# Reading a nanobody interface on an HPt domain-containing protein

The target is an HPt domain-containing protein from Gammaproteobacteria: MMESSEQRIAALFKSYRDDLPVRIHDLESKWEELKRGWNLPCAAEFDIACHNIAGSAPTFDLPEIGEAARVVERDIKALINGEADFNSAKVNEIDVKMHALRNSLKSSLG

The starting design is a nanobody, with both chains numbered sequentially: QVQLQESGGGLVQPGGSLRLSCAASGTAISKISMGWYRQAPGKERELVASILRSGIINYAESVEGRFTISRDNVKNTLYLQMNSLKPEDTAMYYCRDLLRDSWGQGTQVTVSS

Backbone model:
Amino acid sequence: MMESSEQRIAALFKSYRDDLPVRIHDLESKWEELKRGWNLPCAAEFDIACHNIAGSAPTFDLPEIGEAARVVERDIKALINGEADFNSAKVNEIDVKMHALRNSLKSSLG
Amino acid sequence: QVQLQESGGGLVQPGGSLRLSCAASGTAISKISMGWYRQAPGKERELVASILRSGIINYAESVEGRFTISRDNVKNTLYLQMNSLKPEDTAMYYCRDLLRDSWGQGTQVTVSS
Repeated sequence: MMESSEQRIAALFKSYRDDLPVRIHDLESKWEELKRGWNLPCAAEFDIACHNIAGSAPTFDLPEIGEAARVVERDIKALINGEADFNSAKVNEIDVKMHALRNSLKSSLG
Repeated sequence: QVQLQESGGGLVQPGGSLRLSCAASGTAISKISMGWYRQAPGKERELVASILRSGIINYAESVEGRFTISRDNVKNTLYLQMNSLKPEDTAMYYCRDLLRDSWGQGTQVTVSS
């Protein structure tokens, strides 16, 4: 049975929104690993995950989540590129921004 | 380009209150994600409060419940209301666009008996 174009688009948007809590949970897990020990492989995976959310969320009508992910992405890229130091102040800063991302999810999904 | 100017700092006793202001020009603050940072002598700058473009607000654990970030889009001004001030809140305070690297001169907050 063929669905209408409107039904297919709505299903894609629902699928994206249903998957976001898992993607953000996975991102939070990578961040906890990085806090236990900075390492470039995990940092690169974290960066890619942030980038993917930042780029895709606006397309699925979730620009607030995209902005929150972009704010985190900027910090992780600066660390990977050696433009900032991984210290307790930076950890606190990224913690605040990760909480902002989590709260953007709660606000957007209800 | 956004230009930011902090004000409202001063000397206050423990338990007191202050409200910091960050006047913005060059763009509407409703279009940018902003934060308040502080730096005590000999310490790193730390983020204490953020407000995303969307209006989502978050605080560092050390200030949650005592500080309130807000903005007035008509006056194009960001605020930090600081209540129940402690000596450890003594620092130079800065406002900043979270996606840019520039810093202003800041405003000094001193909490001392």

The complexes described here are computed models, and each verdict on binding comes from how those models score, not from a laboratory measurement.

1. The first variant is S33G, in CDR1. In the starting design, S33 forms a hydrogen bond with the target's E67, a negatively charged helix residue. In the S33G variant, the predicted interaction with the target is weakened, and by a large margin. The model no longer settles on a binding arrangement it trusts, so there are no new contacts to read. Glycine has no side chain to offer E67, and losing that polar partner is a likely part of the cost. The starting design remains the incumbent.

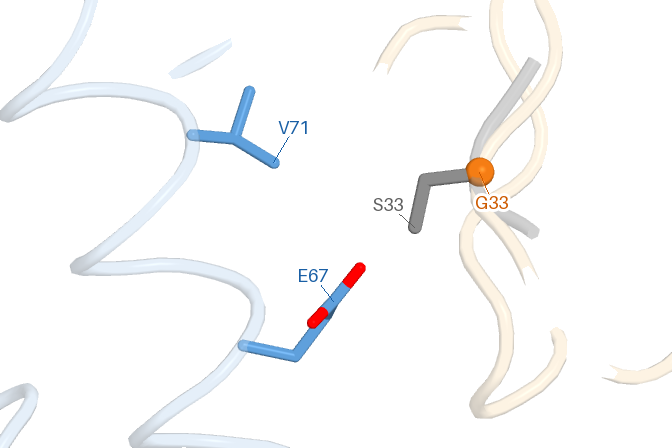
S33G laid onto the earlier design's pose, with the old side chain in gray, the new one in orange and the target's E67 and V71 in blue. Here and below, any dashes link polar atoms that lie close in one sampled model; the discussion ignores those that don't recur across predictions.

2. Next comes D101A, in CDR3. D101 is negatively charged and makes a salt bridge with the target's positively charged R74. The D101A swap seems to hurt predicted binding, and badly: the modelled complex loses its confident placement. Alanine carries no charge, so it cannot replace the salt bridge, which probably explains much of the drop. The binder's own R96 also sits close to R74, a pairing of like charges that D101 may help to offset. The incumbent keeps D101.

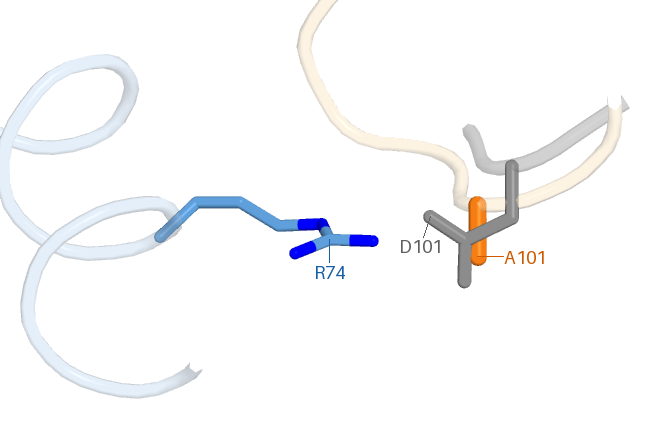
D101A beside the target's R74.

3. L52P changes a CDR2 leucine that rests against two small helix residues of the target, A68 and A100. Looking at L52P, the predicted binding verdict is strongly unfavorable. No reliable contacts can be listed for P52, because the model does not commit to a docked arrangement. Proline is smaller than leucine and restricts the backbone, so it may both fill this greasy spot less well and disturb the loop. The incumbent is unchanged.

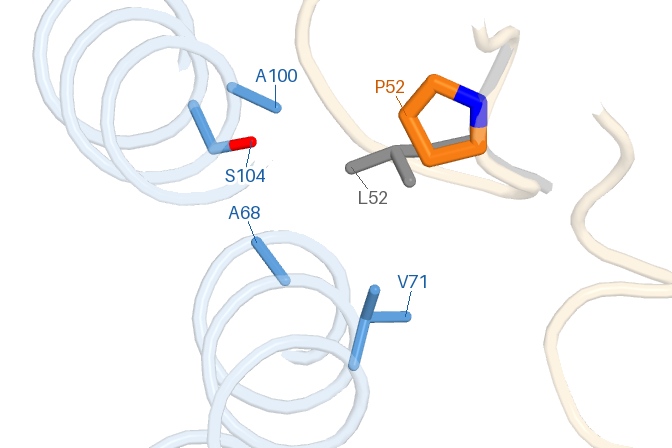
L52P laid onto the earlier design's pose, near the target's A68, V71, A100 and S104.

4. L52I tries a gentler swap at the same CDR2 position. Isoleucine is as greasy as leucine and has the same number of atoms, but it branches closer to the backbone. The incumbent's L52 still packs against A68 and A100 of the target. According to the structural model, L52I decreases binding to the target, again by a wide margin and without a dependable pose. Since greasiness and size barely change, side-chain shape is the likelier issue. L52 stays.

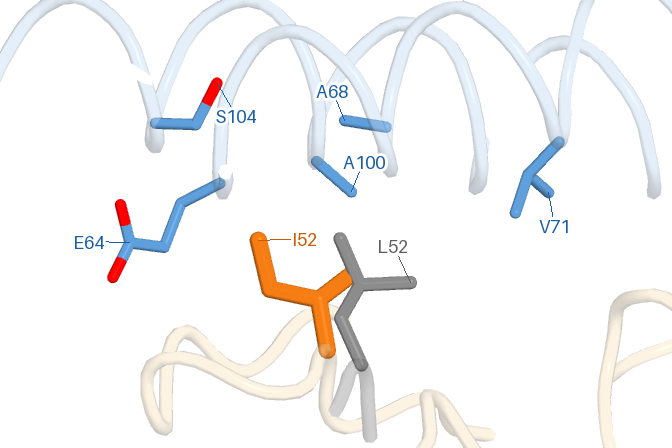
L52I among the target's E64, A68, V71, A100 and S104.

5. I56T moves further along CDR2, to an isoleucine that packs against the target's N103. Threonine is smaller and brings a hydroxyl group. In the I56T variant, the interaction with the target is predicted to be much weaker, and the model gives no trustworthy account of what T56 touches. A plausible reason is the loss of greasy surface at a position that relies on packing. I56 remains in the incumbent.

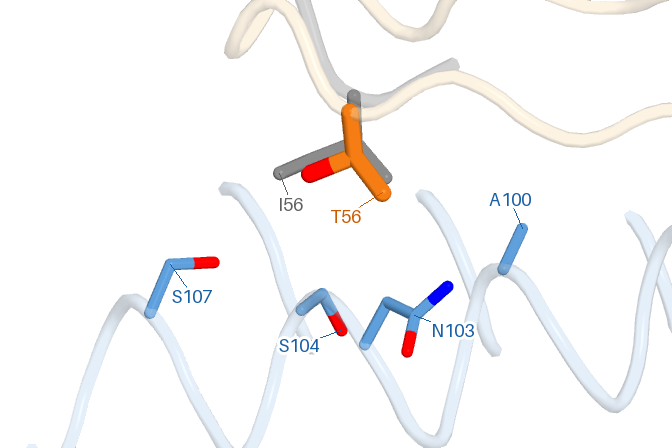
I56T near the target's A100, N103, S104 and S107.

6. I56G removes that side chain altogether, and with it whatever I56 contributes by packing against N103 of the target. I56G seems to hurt predicted binding severely, and the binder's placement becomes uncertain. Glycine leaves nothing to cover the target here and also makes the loop more flexible, so lost packing is again a reasonable inference. The incumbent does not change.

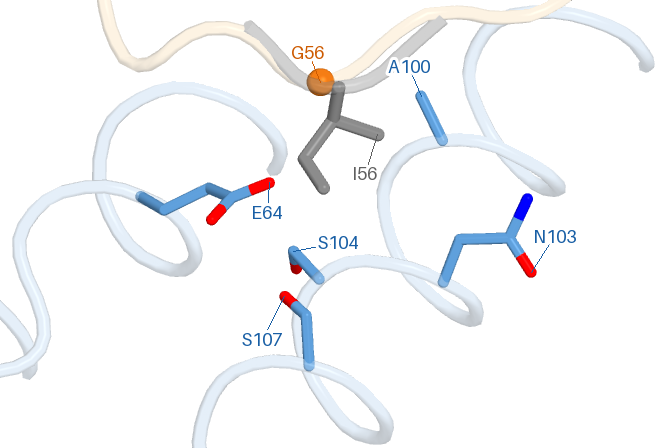
I56G near the target's E64, A100, N103, S104 and S107.

7. S54D puts a negative charge into CDR2, where the small, neutral S54 rests against the target's E64. Looking at S54D, the predicted binding verdict is unfavorable, with a large drop and no settled pose. E64 is itself negatively charged, so repulsion between like charges is the simplest explanation. S54 is kept.

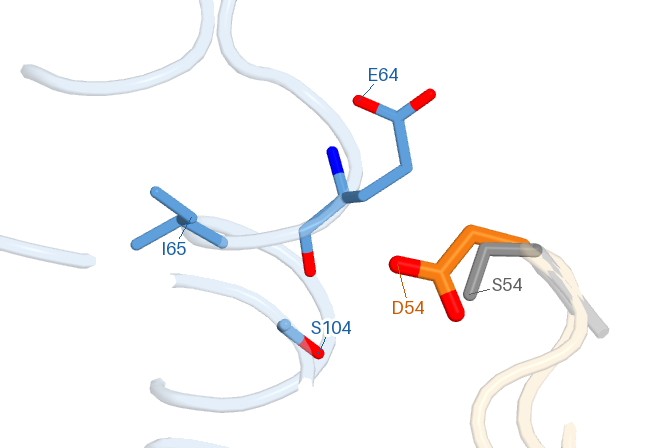
S54D laid onto the earlier design's pose, near the target's E64, I65 and S104.

8. S33H returns to CDR1 and the serine that hydrogen-bonds with the target's E67. Histidine can also form hydrogen bonds, but it is much bulkier. According to the structural model, S33H decreases binding to the target, and steeply. The predicted complex is too uncertain to show whether H33 reaches E67 at all. Its polarity does not rescue it, which suggests that there is little room for a large ring here. The incumbent still carries S33.

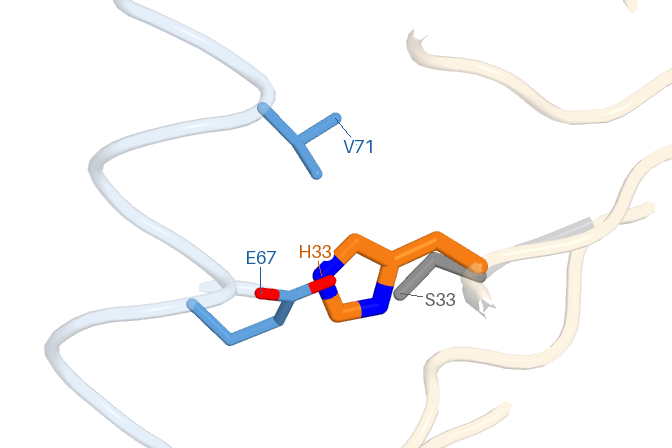
S33H laid onto the earlier design's pose, near the target's E67 and V71.

9. S33D keeps the side chain at that position fairly small but gives it a negative charge, facing the same E67 of the target that S33 hydrogen-bonds. In the S33D variant, the predicted interaction with the target is greatly weakened, and no convincing pose emerges. Aspartate and glutamate would be expected to repel each other, a cost that neutral serine avoids. S33 stays in place.

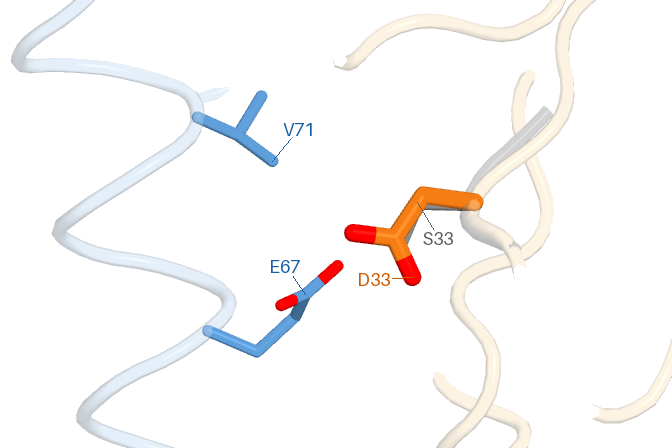
S33D laid onto the earlier design's pose, near the target's E67 and V71.

10. N58Q lengthens a CDR2 side chain while keeping its amide group. N58 packs against H99 and A100 on a target helix. The N58Q swap seems to hurt predicted binding by a large margin, and the model cannot place the complex with confidence. As the chemical group is the same, the extra length is the likely problem. The incumbent keeps N58.

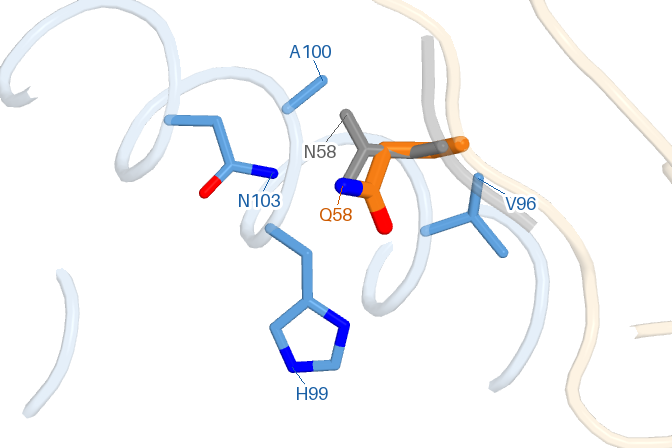
N58Q near the target's V96, H99, A100 and N103.

11. L52F/L99I changes two loops at once. L52, in CDR2, packs against the target's A68 and A100; L99, in CDR3, packs against V71 and makes a hydrogen bond to R74 through its own backbone. Looking at L52F/L99I, the predicted binding verdict is clearly unfavorable, with a large loss and no dependable pose. Phenylalanine may be too bulky beside the two alanines, but with both swaps made together, the blame cannot be assigned to either. Neither is carried forward.

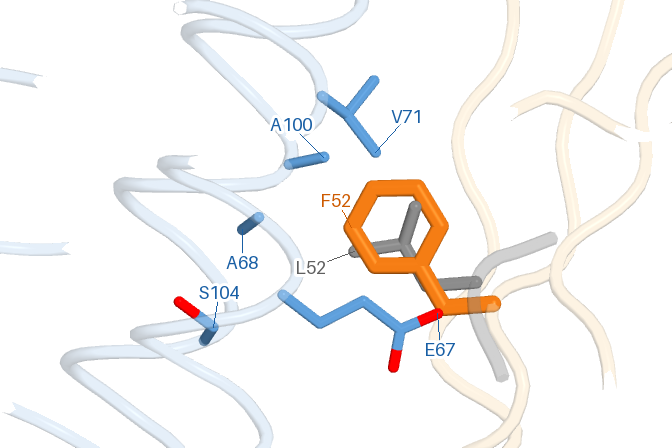
L52F, from the L52F/L99I variant, near the target's E67, A68, V71, A100 and S104.

12. I56V trims the CDR2 isoleucine by a single carbon and keeps it greasy. In the incumbent, I56 packs against the target's N103. According to the structural model, I56V decreases binding to the target, this time by a plain rather than a large amount. V56 packs against both A100 and N103, so the listed contacts do not explain the decline. The smaller greasy surface may still matter. I56 is retained.

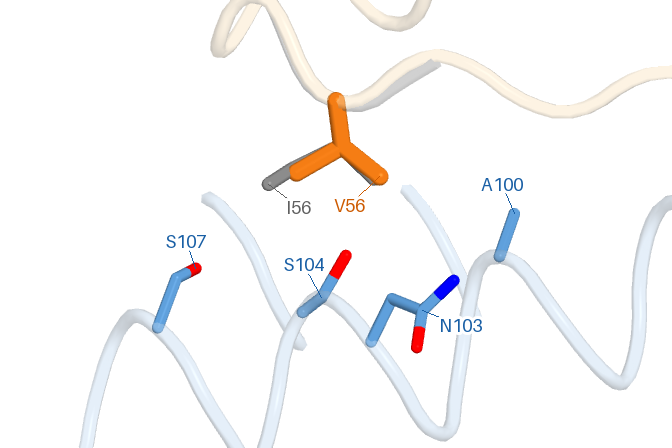
I56V near the target's A100, N103, S104 and S107.

13. Y59F removes a hydroxyl group from a CDR2 residue at the margin of the interface, where Y59 only grazes the target's V96. In the Y59F variant, the interaction with the target is predicted to be strengthened, a plain gain. F59 grazes V96 just as Y59 did, so direct contacts do not account for the improvement, and the cause remains open. The incumbent now carries F59.

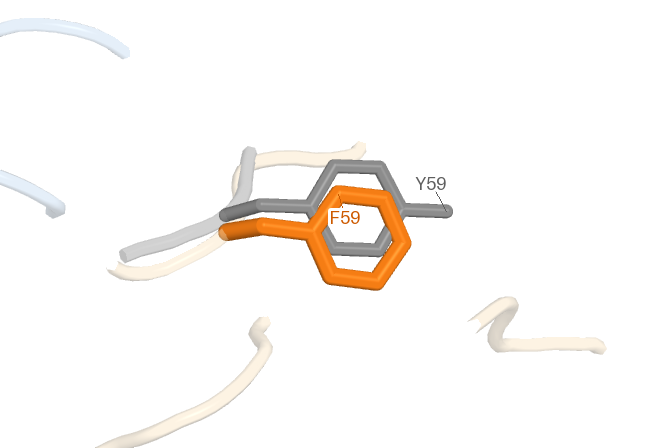
Y59F, at a position with no target residue close enough to be drawn.

14. L98I, tried on the Y59F design, reshapes a CDR3 leucine that packs against the target's V71. L98I seems to hurt predicted binding, with a large loss and no confident arrangement of the two chains. Isoleucine matches leucine in greasiness and size, so the difference in branching is the likeliest reason, as it was for L52I. L98 stays.

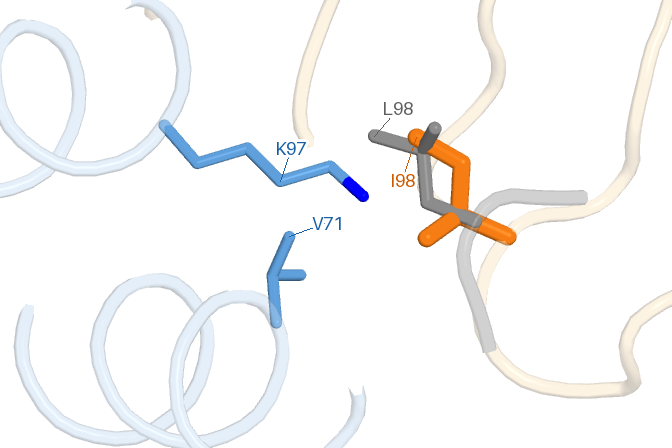
L98I laid onto the earlier design's pose, near the target's V71 and K97.

15. I56G is tried again, now with F59 present. In this incumbent, I56 packs against the target's A100 rather than N103. Looking at I56G in the new setting, the predicted binding verdict is still unfavorable, by a large margin and with no reliable pose. F59 does not make up for the missing side chain, which fits the idea that this position needs greasy bulk. I56 is kept.

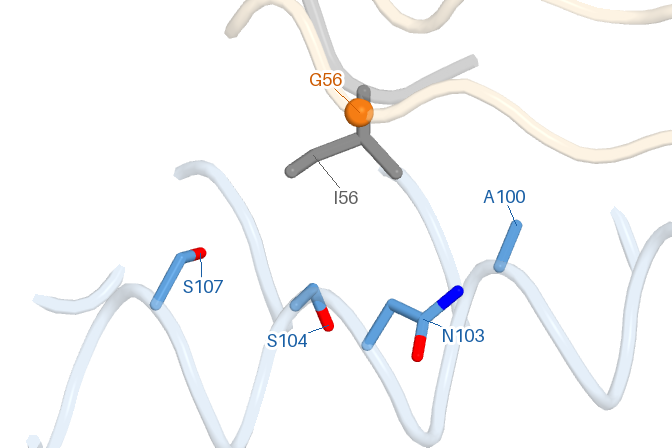
I56G, in the design carrying F59, near the target's A100, N103, S104 and S107.

16. N58T replaces the CDR2 asparagine, which packs against the target's H99 and A100, with a slightly smaller residue that carries a hydroxyl group. According to the structural model, N58T increases binding to the target, a plain improvement. T58 now packs against V96 instead, while the neighboring I56 loses its packing against A100. The contact list therefore gets no richer, and it does not explain the gain. The incumbent now carries T58 and F59.

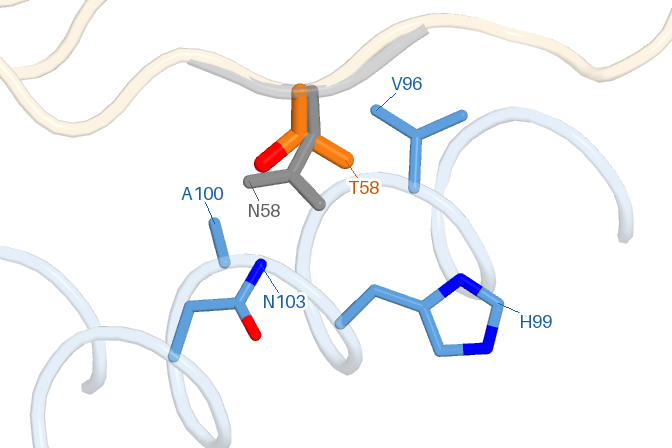
N58T near the target's V96, H99, A100 and N103.

17. T58S/L99M pairs a smaller CDR2 residue with a more flexible CDR3 one. T58 packs against the target's V96; L99 packs against R70, V71 and R74 and hydrogen-bonds to R74 through its backbone. In the T58S/L99M variant, the predicted interaction with the target is strengthened, again plainly. S58 packs against V96, H99 and A100, and its side chain hydrogen-bonds to the backbone of V96. M99 keeps V71, R74 and the backbone hydrogen bond but gives up R70. Elsewhere, I56 gains A100 and S104, I57 gains a backbone hydrogen bond to N103, and L52 loses A100. The richer contacts around S58 may help, but the two swaps are not separated. Both are carried forward.

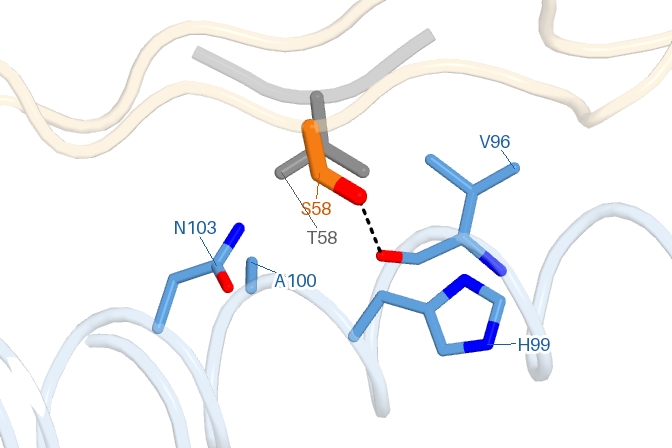
T58S, from the T58S/L99M variant, near the target's V96, H99, A100 and N103.

The best design overall is this last one, which carries N58S, Y59F and L99M relative to the start and is predicted to be far better than it: QVQLQESGGGLVQPGGSLRLSCAASGTAISKISMGWYRQAPGKERELVASILRSGIISFAESVEGRFTISRDNVKNTLYLQMNSLKPEDTAMYYCRDLMRDSWGQGTQVTVSS

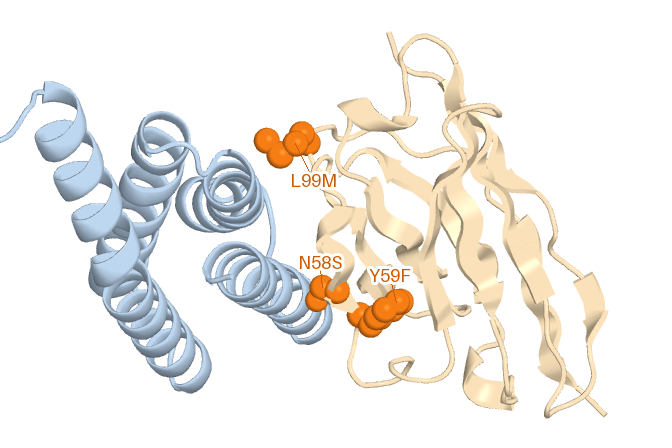
The whole final complex, with the target in pale blue, the binder in pale orange and the side chains that differ from the start as orange spheres.

What does this target want from a binder? The predictions favor a surface that alternates small polar groups, greasy side chains and well-placed charges, set against the target's helices.

Near E64 and E67, they favor small, neutral residues: S54 and S33. Added negative charge fares badly at both positions, and at 33 so do a bulky histidine and a bare glycine. R53, which forms a salt bridge with E67, suits the same acidic patch, though it is never varied.

Along A68, A100 and N103, the predictions favor leucine at 52 and isoleucine at 56. Every replacement tried at 56 loses ground, with the close relative valine losing least. At 52, proline and isoleucine both fail on their own; phenylalanine fails only in company with L99I, so its own effect is unknown. At 98, against V71, leucine is favored over isoleucine.

Position 58 favors short side chains: threonine improves on asparagine, while the longer glutamine fails. Serine looks promising there, as does methionine at 99, but they arrive together and their shares of the gain are unknown. Phenylalanine at 59 is favored for reasons the contacts do not reveal.

Finally, R74 calls for a negative partner, and D101 supplies it. The things to avoid are extra negative charge facing E64 or E67, loss of the charge at 101, and the assumption that one greasy residue can stand in for another.